# Fitting a nanobody to a metallo-beta-lactamase domain

The site on this metallo-beta-lactamase domain-containing protein from Panagrolaimus davidi posed a mixed chemical problem. Its strands offered greasy valine and isoleucine side chains, while the adjoining loops presented charges, aromatic rings and glycine-rich backbone. A binder had to cover the nonpolar surface without leaving polar groups short of partners.

Target sequence: MLLLFQSNSTFLTPNVKIIKTPGHTSEDISVIVSNTDKYGTIAISGDIFISDKDIDFPMMWKKFSHDIHEQEHSRRELICAANFIVPGHGKVFKVSSEIKNGVNCGNNENGRNHGFSRGRFN

Starting nanobody: QVQLVESGGGLVQAGGSLRLSCAASRRFSDDNTMAWFRQAPGKEREFVAKIFVLFGFTTYGDSVKGRFTISRDKGKNTVYLQMDSLKPEDTAVYYCAALEEMREYVRESDVDYWGQGTQVTVSS

Residues are numbered sequentially along each chain, not by an antibody scheme. All structures and effects on binding described here came from computation, not experiment. Each variant was built on and compared with the template, the best design up to that point.

## M102L

The binder's Met102, in CDR3, lay against target Tyr39 and Ile42 and made a backbone hydrogen bond with Val92. For the M102L variant, binding was predicted to improve, and it became the template.

The pose shifted. Leucine kept Tyr39 and the backbone bond and exchanged Ile42 for Val86 and Val92, although binder residues 104 and 105 lost some packing. Its compact, branched side chain probably suited this nonpolar patch better than flexible methionine.

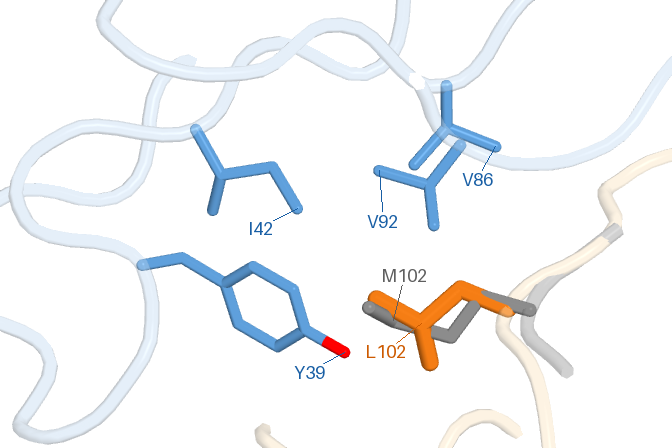
M102L beside target Tyr39, Ile42, Val86 and Val92, with the old side chain gray, the new one orange and target residues blue. The close-ups each come from a single predicted structure, whose polar contacts are dashed; the text follows the consensus of the predictions, so the two can differ.

## Y105R

In the template, Tyr105 of CDR3 rested on the target's His89. The computed effect of Y105R on binding was positive, and the mutation was kept.

Arginine retained that packing, formed a salt bridge with target Asp47, and hydrogen-bonded to His89 and the Gly88 backbone. A long, positively charged hydrogen-bond donor apparently matched this polar corner well.

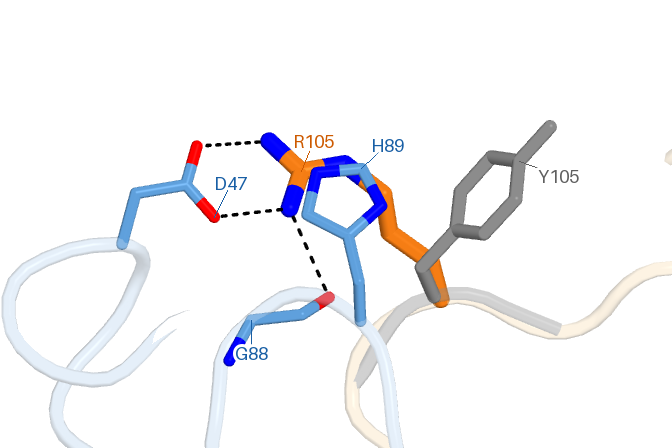
Y105R with target Asp47, Gly88 and His89.

## L54I

Leu54, in the binder's CDR2, leaned on target Tyr39. According to the prediction, L54I made the binder about as good at holding the target as before, so the template stood.

Isoleucine also touched Tyr39, and the neighboring Phe55 picked up target Ile42. The position seemed indifferent to where the side chain branched.

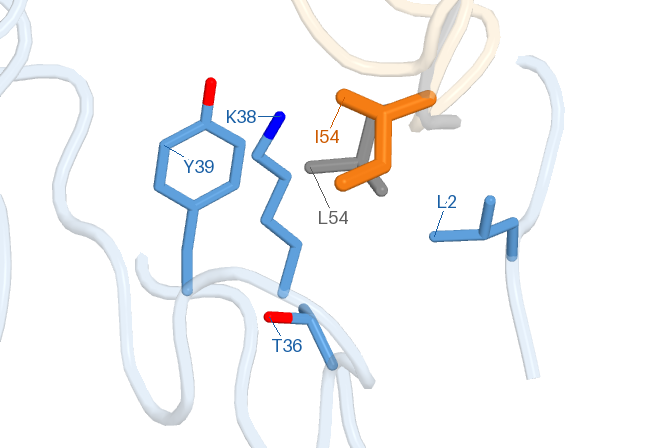
L54I with target Leu2, Thr36, Lys38 and Tyr39.

## D30E+L54V

The binder's Asp30, in CDR1, only grazed target Tyr39, which Leu54 also contacted. With D30E+L54V applied, predicted binding rose sharply, and both mutations entered the template.

Glu30 lay along target Thr36, Asp37 and Tyr39 and hydrogen-bonded to the backbone of Asp37 and Lys38, despite the like charge of Asp37. Val54 had no stable contact. The binder's Phe55 moved from Ile44 to Thr36 and Tyr39, and its Phe57 gained Val33. Glutamate's longer reach and the room left by valine may both have helped, but neither mutation was tested alone.

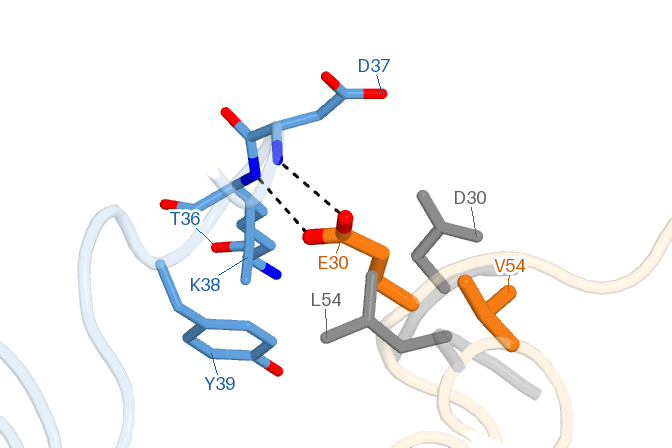
D30E+L54V with target Thr36, Asp37, Lys38 and Tyr39.

## F55E

The binder's Phe55 now sat among target Val33, Thr36 and Tyr39. For the F55E variant, the modelled interface was far worse, and the mutation was discarded.

No reliable binding arrangement emerged. Replacing a large ring with a carboxylate on a mostly nonpolar surface probably sacrificed packing and added a cost for shedding water.

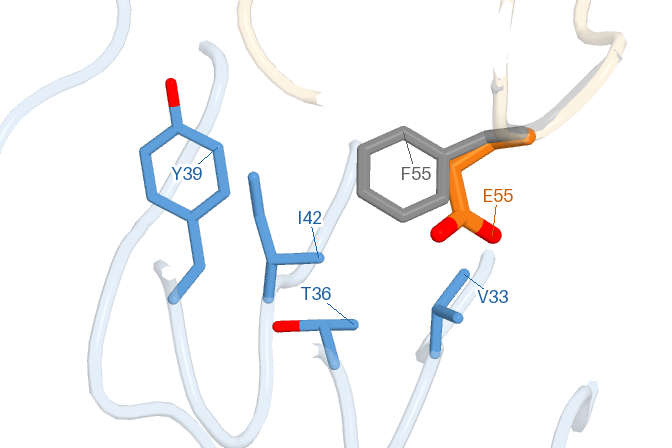
F55E laid onto the template's pose, with target Val33, Thr36, Tyr39 and Ile42.

## L102V

Leu102 of the binder contacted target Tyr39, Val86 and Val92, with a backbone bond to Val92. The predicted effect of L102V on binding was strongly negative, so leucine stayed.

Valine kept the same partners, which leaves the size of the loss poorly explained. Elsewhere, Phe55 traded target Tyr39 for Ile44, and Phe57 lost Val33. The shorter side chain may have filled the patch less snugly.

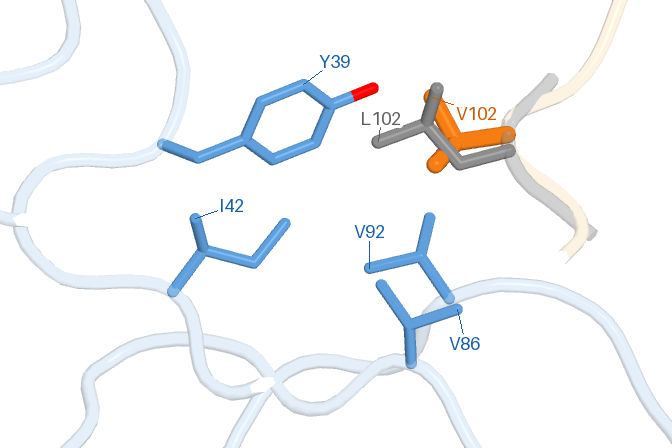
L102V with target Tyr39, Ile42, Val86 and Val92.

## L102K

The same leucine, nestled against target Tyr39, Val86 and Val92, was changed to lysine. According to the prediction, L102K made the binder much worse at holding the target, and it was dropped.

The binder could not be placed with confidence. Lysine likely brought a charge into greasy surroundings with nothing to balance it.

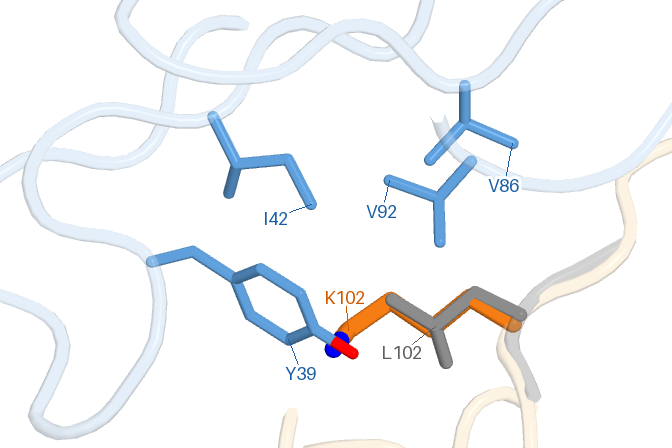
L102K overlaid on the template's pose, with target Tyr39, Ile42, Val86 and Val92.

## E104D

Glu104, in CDR3, merely brushed target Ile44, Val86, Pro87, Gly88 and Gly90. When E104D was applied, expected binding stayed roughly flat, and the template was unchanged.

Aspartate skimmed the same residues along with Gly46. Neither acid engaged the surface firmly, so shortening the side chain probably mattered little.

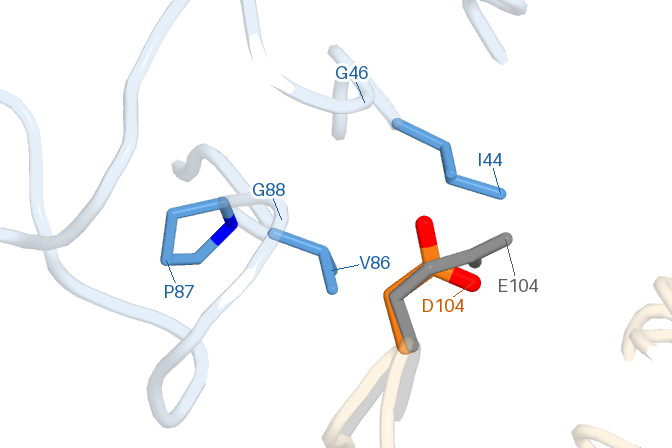
E104D with target Ile44, Gly46, Val86, Pro87 and Gly88.

## D31L

The binder's Asp31, in CDR1, lay against target Lys38, formed a salt bridge with it and hydrogen-bonded to Tyr39. For the D31L variant, binding was computed to be far poorer, and aspartate was retained.

The model gave no trustworthy pose. Leucine is close to aspartate in size but can make neither polar interaction, suggesting that the carboxylate was what counted.

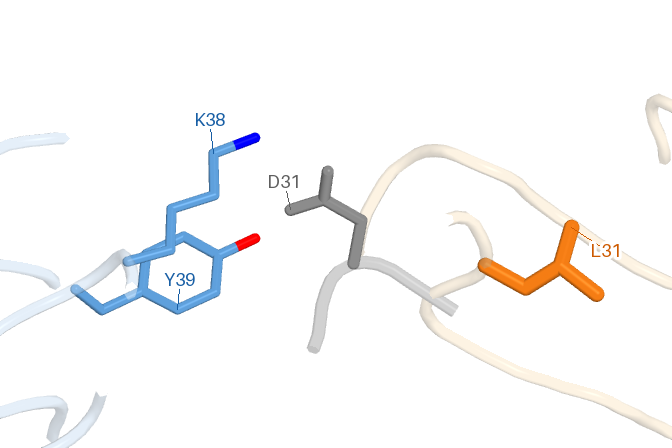
D31L superimposed on the template's pose, with target Lys38 and Tyr39.

## E30R+F55I

The binder's Glu30 hugged the target loop from Thr36 to Tyr39 and bonded to its backbone, while Phe55 covered Val33, Thr36 and Tyr39. The modelled effect of E30R+F55I on binding was heavily negative, and neither mutation was kept.

Arg30 formed a salt bridge with target Asp37 but gave up the backbone hydrogen bonds. Ile55 lost Tyr39, and Phe57 lost Val33. The blame could not be divided between the mutations, but the new charge pair evidently did not offset the losses.

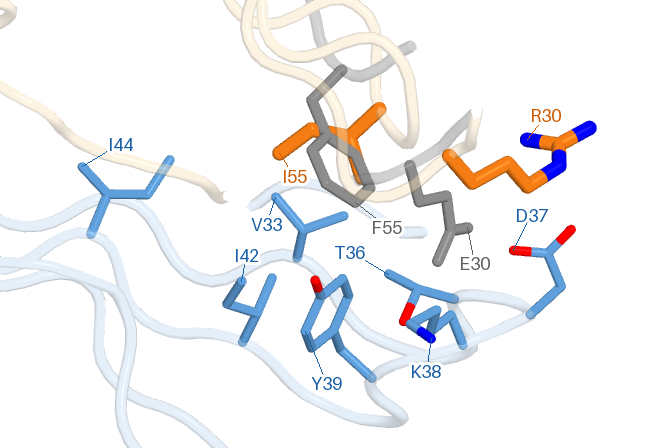
E30R+F55I with target Val33, Thr36, Asp37, Lys38, Tyr39, Ile42 and Ile44.

## F55Y

This mutation added a hydroxyl to the binder ring that touched target Val33, Thr36 and Tyr39. According to the prediction, F55Y left the binder far less able to hold the target, so phenylalanine remained.

Tyrosine kept only Thr36. The hydroxyl may have been too bulky or too polar for the ring to sit as before.

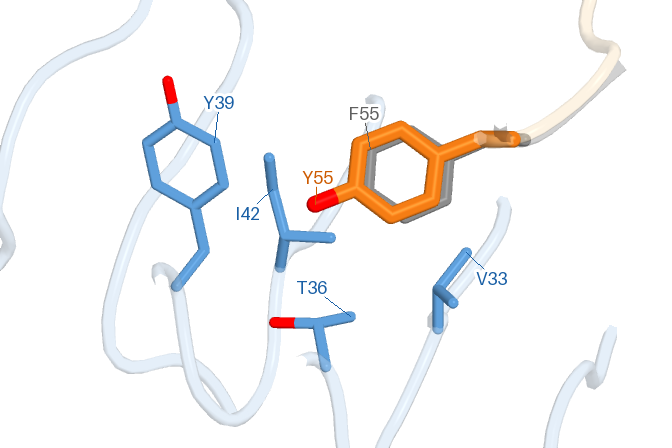
F55Y with target Val33, Thr36, Tyr39 and Ile42.

## D31Q

Here glutamine replaced the binder aspartate that paired with target Lys38 and Tyr39. With D31Q applied, predicted binding fell steeply, and the variant was set aside.

Gln31 still touched Lys38, but the salt bridge and hydrogen bond were gone. The pose shifted, with Phe55 leaving target Thr36 and Tyr39 for Ile44. Together with D31L, this suggested that the position needed a negative charge and that polarity alone was not enough.

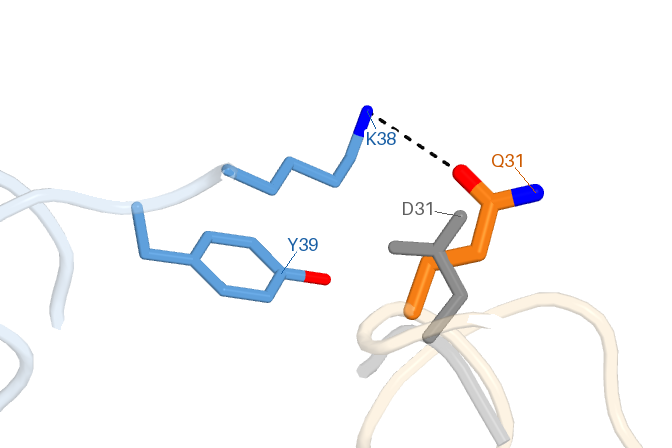
D31Q with target Lys38 and Tyr39.

## E104V

The binder's Glu104, loosely adjacent to target Ile44 and the stretch from Val86 to Gly90, was changed to valine. For the E104V variant, the interface was predicted to bind about equally well, leaving the template in place.

Valine also made only glancing contact. The binder's Phe55 gained Ile42, while Leu102 lost Val92 and Phe57 lost Val33. The negative charge at position 104 appeared dispensable.

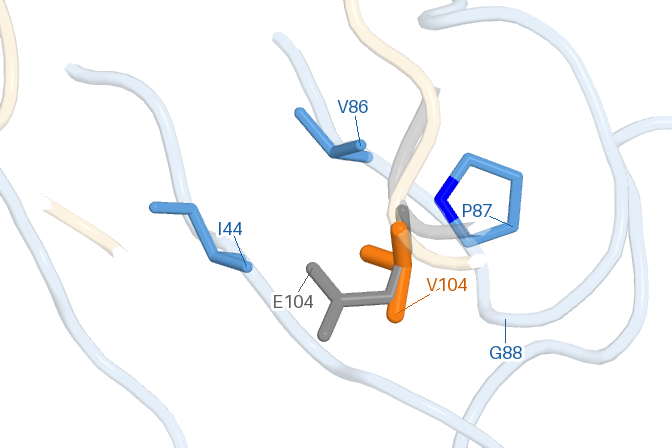
E104V with target Ile44, Val86, Pro87 and Gly88.

## R103L+E104Y+R107D

In CDR3, Arg103 lay against target Gly90 and Lys91, Glu104 skimmed the surface around Ile44 and Gly88, and Arg107 had no lasting contact. The computed effect of R103L+E104Y+R107D on binding was positive, and this variant became the template.

The pose shifted, and Tyr104 settled onto target Ile44, Gly46 and Gly88. Leu103 hardly reached Gly90 and Lys91, and Asp107 stayed clear of the target. Phe55 gained Ile42, while Leu102 lost its backbone bond to Val92. The tyrosine ring may have covered surface that smaller residues missed, and removing arginine near Lys91 may have eased repulsion, but no mutation could be credited individually.

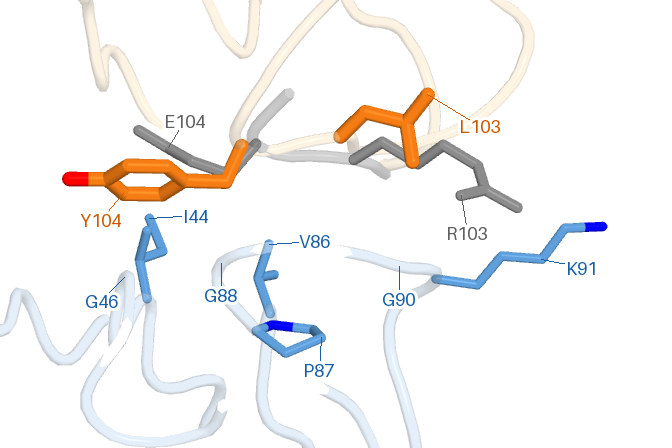
E104Y and R103L with target Ile44, Gly46, Val86, Pro87, Gly88, Gly90 and Lys91.

## L102W+Y104V+R105E

The binder's Leu102 touched target Tyr39 and Val86, Tyr104 covered Ile44, Gly46 and Gly88, and Arg105 engaged Asp47, Gly88 and His89. According to the prediction, L102W+Y104V+R105E made the binder far worse at holding the target, and it was rejected.

No dependable pose was found. Tryptophan may have crowded its patch, valine removed the ring, and glutamate would have faced the like charge of Asp47. Their separate effects remained unknown.

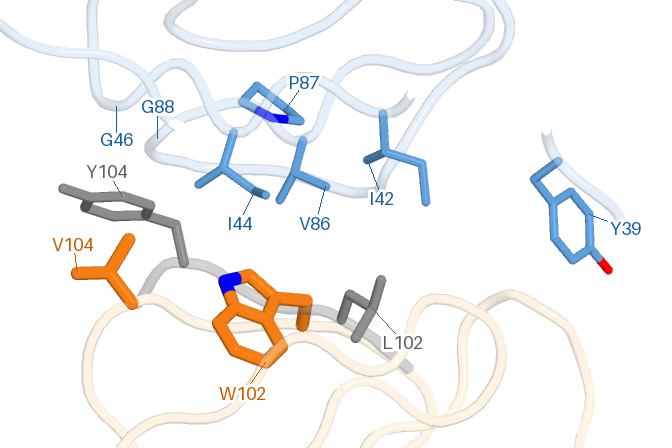
L102W and Y104V with target Tyr39, Ile42, Ile44, Gly46, Val86, Pro87 and Gly88.

## The resulting nanobody

The best design carried D30E+L54V+M102L+R103L+E104Y+Y105R+R107D. It had a confidently modelled interface and was predicted to bind far better than the starting nanobody.

Final sequence: QVQLVESGGGLVQAGGSLRLSCAASRRFSEDNTMAWFRQAPGKEREFVAKIFVVFGFTTYGDSVKGRFTISRDKGKNTVYLQMDSLKPEDTAVYYCAALEELLYRVDESDVDYWGQGTQVTVSS

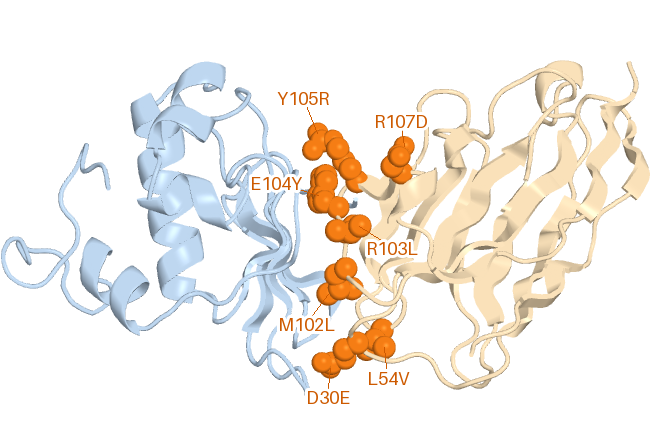
The final complex, with the target pale blue, the binder pale orange and the side chains that differ from the start as orange spheres.

## What this target wants from a binder

The predictions favored a nonpolar center with closely matched polar partners around it. In the center, the binder's Phe55 covered target Val33, Thr36, Tyr39 and Ile42, and Leu102 fitted against Tyr39 and Val86. The binder's Phe52 and Phe57, never varied, rested on Ile44 and neighboring valines.

Around them, the predictions favored the binder's Asp31 opposite target Lys38 and Tyr39, and Arg105 opposite Asp47, Gly88 and His89. Glu30 along the target's loop backbone and Tyr104 over Ile44 and the glycines also belonged to the best design, though each arrived with other mutations. Binder positions 54 and 104 tolerated some substitution.

The predictions argued against a charge at binder position 55 or 102, a hydroxyl on the Phe55 ring, shortening Leu102 to valine, and removing the charge of Asp31.